# A nanobody against a DUF5615 domain-containing protein

The surface this nanobody covers is mostly helical, with exposed leucines and a tyrosine among charged side chains, and a strand and loop along one edge. It belongs to a DUF5615 domain-containing protein from Acidobacteriota. All structures and binding effects here are computed rather than measured.

Target: MIVLDEQLNDAQIARDIARWYKGAVINILQLRPHTRIFDDAIPTLLRTIKQPIFVTINYTDFWKVAPASNNYCIICFKLSANEMYLISELLRRVFSLEEFRTKRSRMGAVVSVRGKSLQTYRAS

Starting nanobody: QVQLVESGGGLVQAEGSLRLSCLVSGDTSDSVVMGWYRQAPGKQREFVARISDSGNIKYADSVRGRFTISKDNSKKTLYLQMGSLQPEDTAVYYCRLTGFDSYWGQGTQVTVSS

Numbering is sequential along each chain, without antibody conventions. The binder's CDR1 lies against the target's Glu89, Leu90 and Arg93. CDR2 meets Asp16, Arg19, Tyr85, Glu89 and Arg93, while CDR3 spans from Tyr85 and Leu86 to Lys116. Each mutant is compared with its parent, the best design so far.

## S31T/R50K/S54N

S31T/R50K/S54N probably leaves the binder holding the target far less tightly. In the parent, Ser31's backbone bonds to the target's Arg93, Arg50 rests on Tyr85, and Ser54 hydrogen-bonds to Glu89 through backbone and side chain. The mutations look conservative, yet no reliable pose emerges, so their individual effects are unknown.

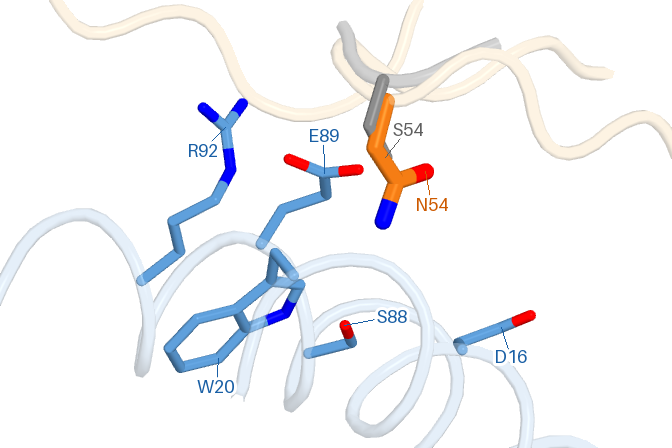
S54N near the target's Glu89 and Arg92, overlaid on the parent's pose, with the old side chain gray, the new orange and target residues blue. Throughout, dashed lines are the polar contacts of just the one model drawn; some don't hold up in repeat predictions, and the text doesn't count them.

## S29E/T98Y/G99I

The S29E/T98Y/G99I mutant is a much weaker predicted binder. The parent's Ser29 backbone bonds to the target's Arg93, Thr98 hydrogen-bonds to Tyr85, and Gly99 grazes Leu86 and Leu90. Two larger neighbours may crowd CDR3 against the helix, though the new placement is uncertain.

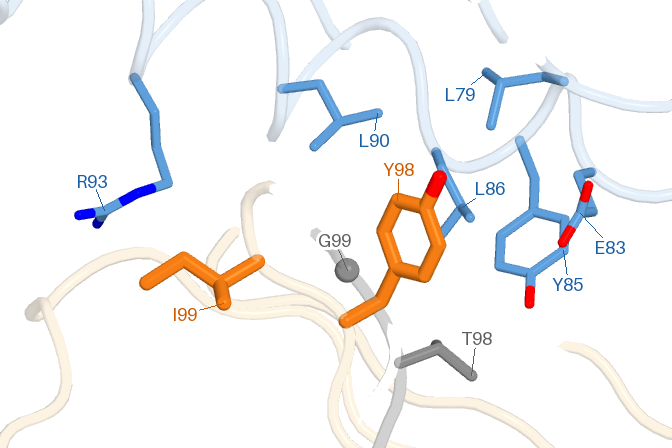
T98Y and G99I beside the target's Tyr85, Leu86 and Leu90.

## S54A/N56G/T98I

Following S54A/N56G/T98I, modelled binding is severely impaired. Ala54 hardly reaches the target's Glu89, Gly56 gives up Asp16 and Arg19, and Ile98 keeps Leu86 but cannot hydrogen-bond to Tyr85. The binder's Ser52 also releases Glu89. New contacts, including a salt bridge from binder Arg96 to target Glu83, apparently cannot replace this polar network.

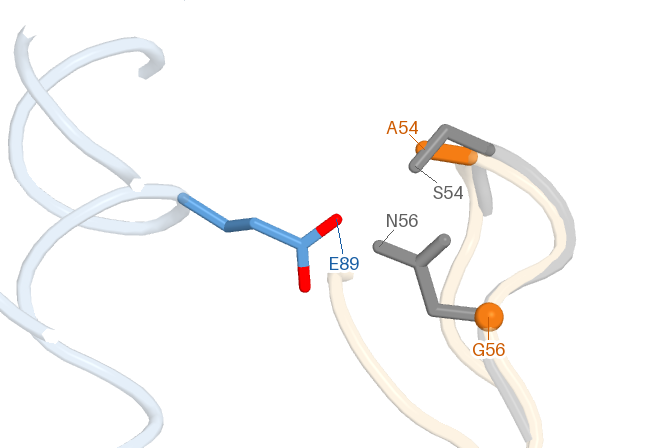
N56G and S54A with the target's Glu89, the parent overlaid on the new pose.

## V32L/S52G/G99I

V32L/S52G/G99I: a far worse binder, by prediction. The parent's Val32 fits against the target's Glu89, Leu90 and Arg93, and Ser52 hydrogen-bonds to Glu89. Gly52 has no hydroxyl to offer, while Leu32 and Ile99 add bulk near Leu90. Either could explain the lack of a convincing pose.

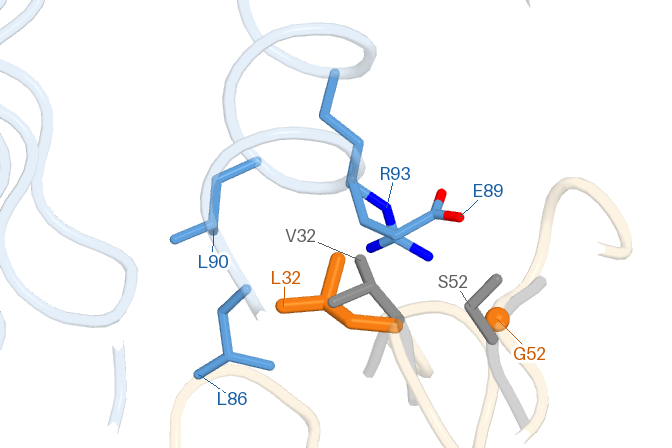
V32L and S52G around the target's Glu89, Leu90 and Arg93.

## S29Q/R50V/N56W

Modelled with the target, S29Q/R50V/N56W seems much weaker. Valine is probably too short to replace Arg50 on the target's Tyr85, and tryptophan is a bulky substitute for Asn56, which hydrogen-bonds to Asp16 and Arg19. The complex is too uncertain to check either idea.

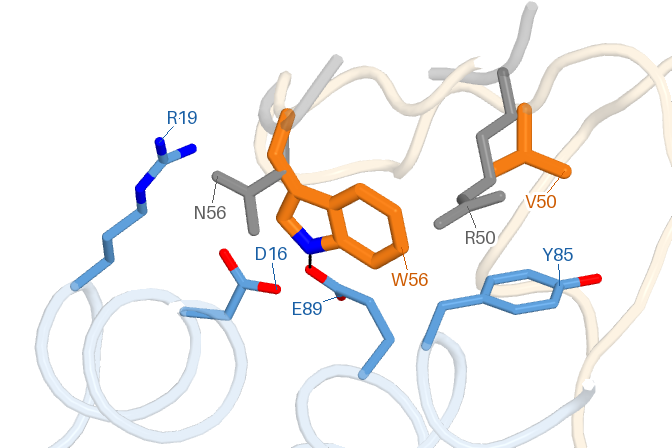
N56W and R50V with the target's Asp16, Arg19 and Tyr85.

## S29R/V32N/R50M

S29R/V32N/R50M probably loosens binding greatly, and no dependable pose results. Arg29 brings positive charge near the target's Arg93, Asn32 puts a polar amide where valine meets Leu90, and Met50 removes the charge beside Tyr85. Any of these might contribute.

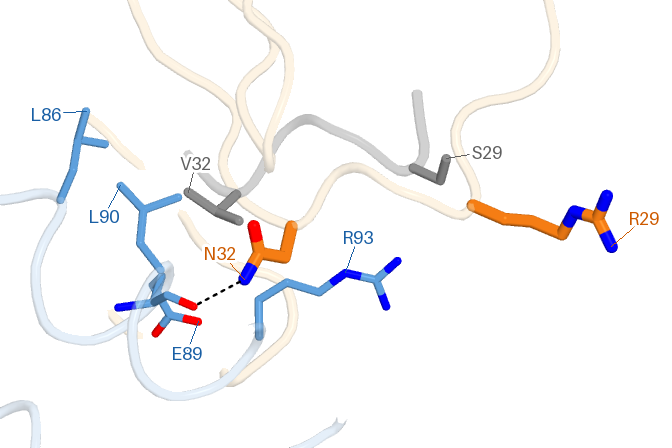
V32N and S29R near the target's Leu90 and Arg93.

## D53F/S54D/T98D

Against the parent, D53F/S54D/T98D is predicted to bind far more weakly. Phe53 cannot form aspartate's salt bridge with the target's Arg93, and Asp54 would put a carboxylate beside Glu89. Electrostatics is a plausible cause, although the mutant's contacts are unresolved.

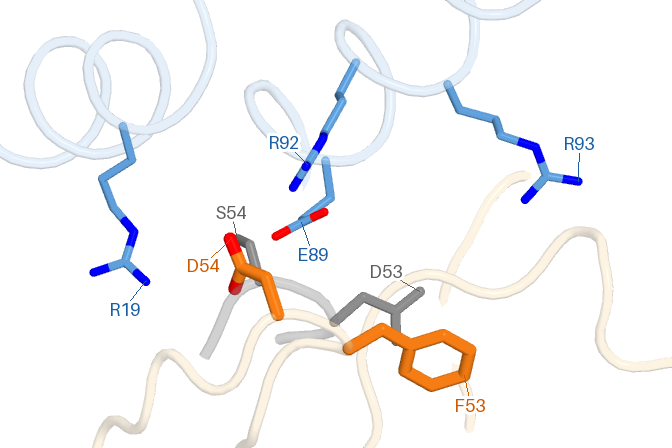
S54D and D53F by the target's Glu89, Arg92 and Arg93.

## N56T/T98E/D101E

Following N56T/T98E/D101E, the complex shows improved predicted binding. Thr56 keeps a hydrogen bond to the target's Arg19 but lets go of Asp16. Glu98 retains the hydrogen bond to Tyr85 and now lies against it instead of Leu86, as binder Val33 leaves the ring. Glu101 still touches Lys116, without the salt bridge.

Glutamate's reach may suit Tyr85, but with several contacts lost, the gain has no clear explanation. All three mutations are carried forward as the new parent.

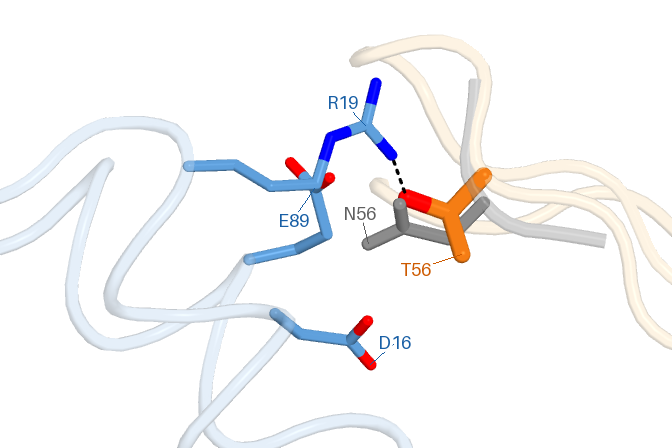
N56T with the target's Asp16, Arg19 and Glu89.

## V32E/S52N/G55Y

V32E/S52N/G55Y: much worse computed binding, with no settled pose. Glu32 would bring negative charge against the target's Glu89 and Leu90, Asn52 alters a hydrogen-bond partner of Glu89, and Tyr55 replaces a flexible glycine that only brushes Arg19.

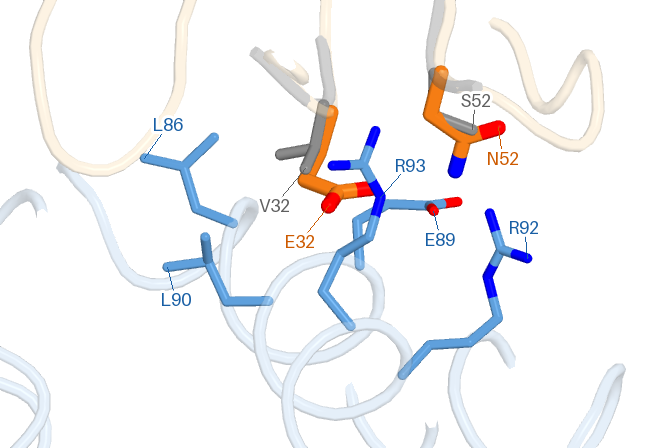
V32E and S52N near the target's Glu89 and Leu90, overlaid on the parent's pose.

## S52Y/S54T/T56L

In the model, S52Y/S54T/T56L appears a far weaker binder. Tyr52 leans on the target's Glu89 without hydrogen-bonding, Thr54 loses serine's bonds to Glu89 and Arg19, and Leu56 only skims Asp16 and Arg19. Binder Asp53 gains a salt bridge to Arg92, and Phe100 reaches Val94 and Leu118. As with S54A/N56G/T98I, peripheral gains seem not to repay the lost bonds to Glu89.

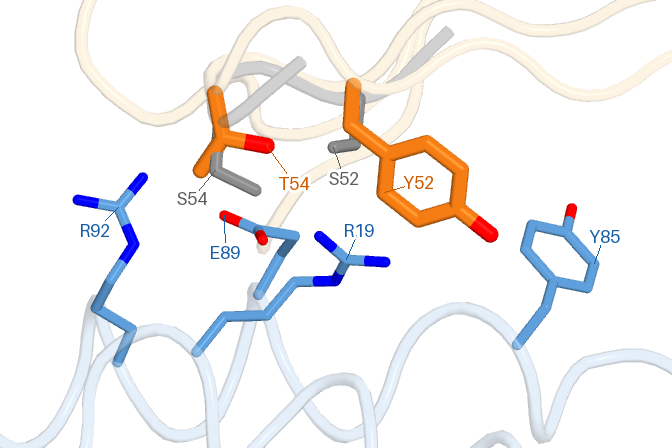
S54T and S52Y around the target's Arg19, Glu89 and Arg92.

## S54D/E98Y/F100L

S54D/E98Y/F100L probably weakens binding sharply. The parent's Phe100 nestles among the target's Leu90, Arg93, Val113, Gly115 and Lys116, a space leucine may underfill. The mutant also changes partners of Glu89 and Tyr85, and cannot be placed reliably.

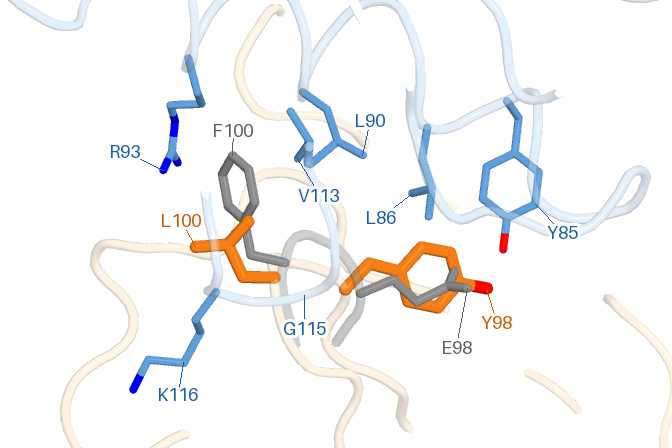
F100L and E98Y with the target's Tyr85, Leu90 and Val113, overlaid on the parent's pose.

## D30S/V32A/E101L

The D30S/V32A/E101L mutant is expected to bind much more weakly than its parent. It removes both acidic side chains touching the target's Lys116 and trims the valine on Leu90. With no trustworthy pose, lost charge and lost packing cannot be separated.

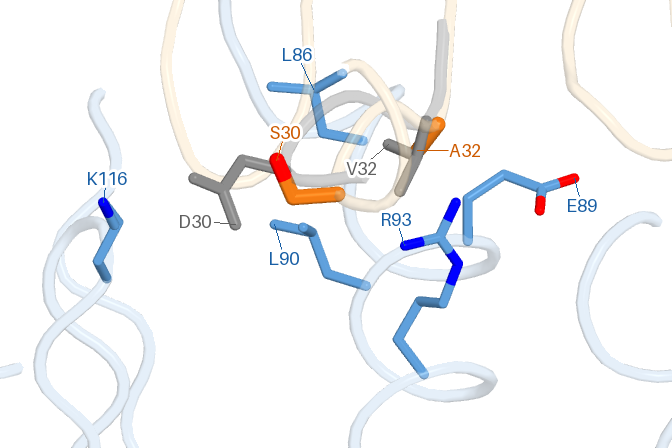
V32A and D30S near the target's Leu90, Arg93 and Lys116, overlaid on the parent's pose.

## D30G/S31V/T56I

After D30G/S31V/T56I, computed binding improves. Gly30 leaves the target's Lys116, which now forms a salt bridge with binder Glu101 and a backbone-to-backbone hydrogen bond with Phe100. Val31 preserves the backbone bond to Arg93. Ile56 trades the hydrogen bond to Arg19 for packing on both Asp16 and Arg19.

Removing Asp30 may free Lys116 to engage CDR3, though no mutation is tested alone. This mutant becomes the parent.

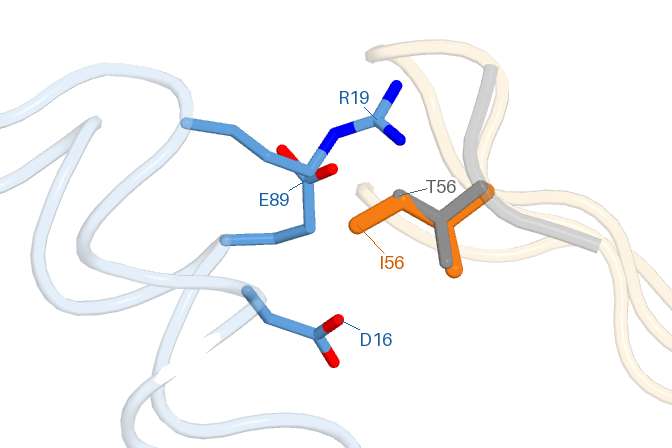
T56I beside the target's Asp16, Arg19 and Glu89.

## R50M/D53S/E98Y

R50M/D53S/E98Y: a large predicted loss of binding. Both Arg50 and Glu98, which contact the target's Tyr85, are replaced, and Ser53 cannot form a salt bridge with Arg93. The pose is doubtful, leaving the cause open.

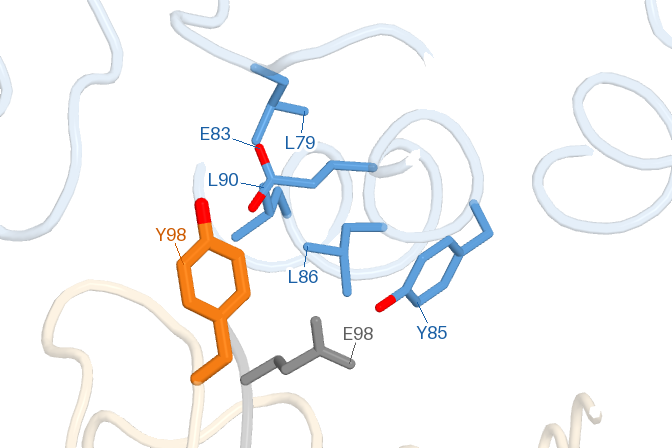
E98Y near the target's Glu83, Tyr85 and Leu86.

## S54G/G99S/F100W

The modelled S54G/G99S/F100W mutant looks far weaker and finds no clear pose. Gly54 lacks the hydroxyl that bonds to the target's Glu89, while Ser99 and Trp100 enlarge CDR3 beside Leu90. Since leucine at binder position 100 also accompanies a loss, phenylalanine may be the best fit.

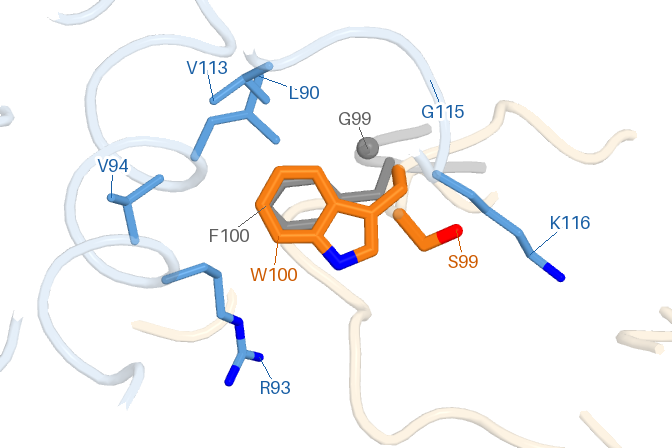
F100W and G99S against the target's Leu90, Arg93 and Val113.

## S29T/V31D/S54D

S29T/V31D/S54D probably leaves the binder much less tightly bound. Ser29 and Val31 bond to the target's Arg93 through their backbones, so substitutions could act through loop shape. Asp54 again risks repelling Glu89, but the geometry is uncertain.

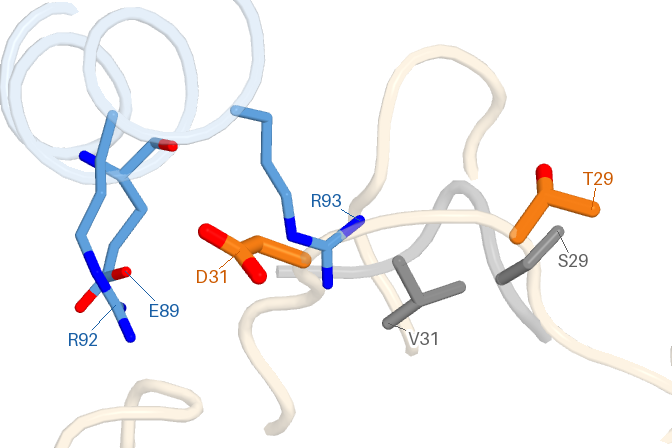
V31D and S29T near the target's Arg93, overlaid on the parent's pose.

## V31L/S54V/G99T

Set against the parent, V31L/S54V/G99T is a far weaker predicted binder. Leu31 enlarges a residue bonded to the target's Arg93, Val54 has no hydroxyl for Glu89, and Thr99 adds bulk near Leu90. No credible pose distinguishes these effects.

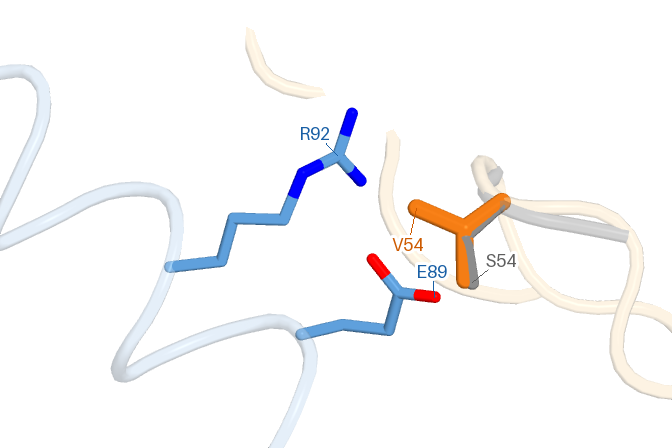
S54V by the target's Glu89 and Arg92, overlaid on the parent's pose.

## What this target wants

The best design carries D30G/S31V/N56I/T98E/D101E. It is predicted to bind far better than the starting nanobody, with a confidently modelled interface.

Final nanobody: QVQLVESGGGLVQAEGSLRLSCLVSGDTSGVVVMGWYRQAPGKQREFVARISDSGIIKYADSVRGRFTISKDNSKKTLYLQMGSLQPEDTAVYYCRLEGFESYWGQGTQVTVSS

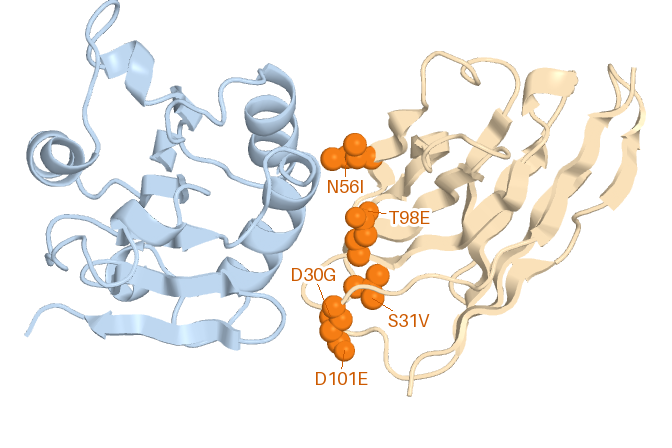
The whole final complex, target pale blue and binder pale orange, with side chains that differ from the start as orange spheres.

Mutations always come in threes, so the preferences at single positions are inferences. The predictions favor small hydroxyl side chains, Ser52 and Ser54, around the target's Glu89; even a mutant with threonine at 54 loses the bonds. The target's Arg93 takes a salt bridge from Asp53 and backbone bonds from binder residues 29 and 31. Over the target's Leu90, the models favor compact Val32 and aromatic Phe100, with Gly99 adding no bulk.

At the edges, the favored binder has the long side chains of Arg50 and Glu98 on the target's Tyr85, Val33 on Leu86, and acidic Glu101 at Lys116. Binder position 56, facing Asp16 and Arg19, appears to suit β-branched threonine or isoleucine, and glycine and valine are accepted at 30 and 31.

The predictions argue against replacing either serine at Glu89, adding a side chain at binder position 99, resizing Val32 or Phe100, putting tyrosine at 98, or removing the charge at 53.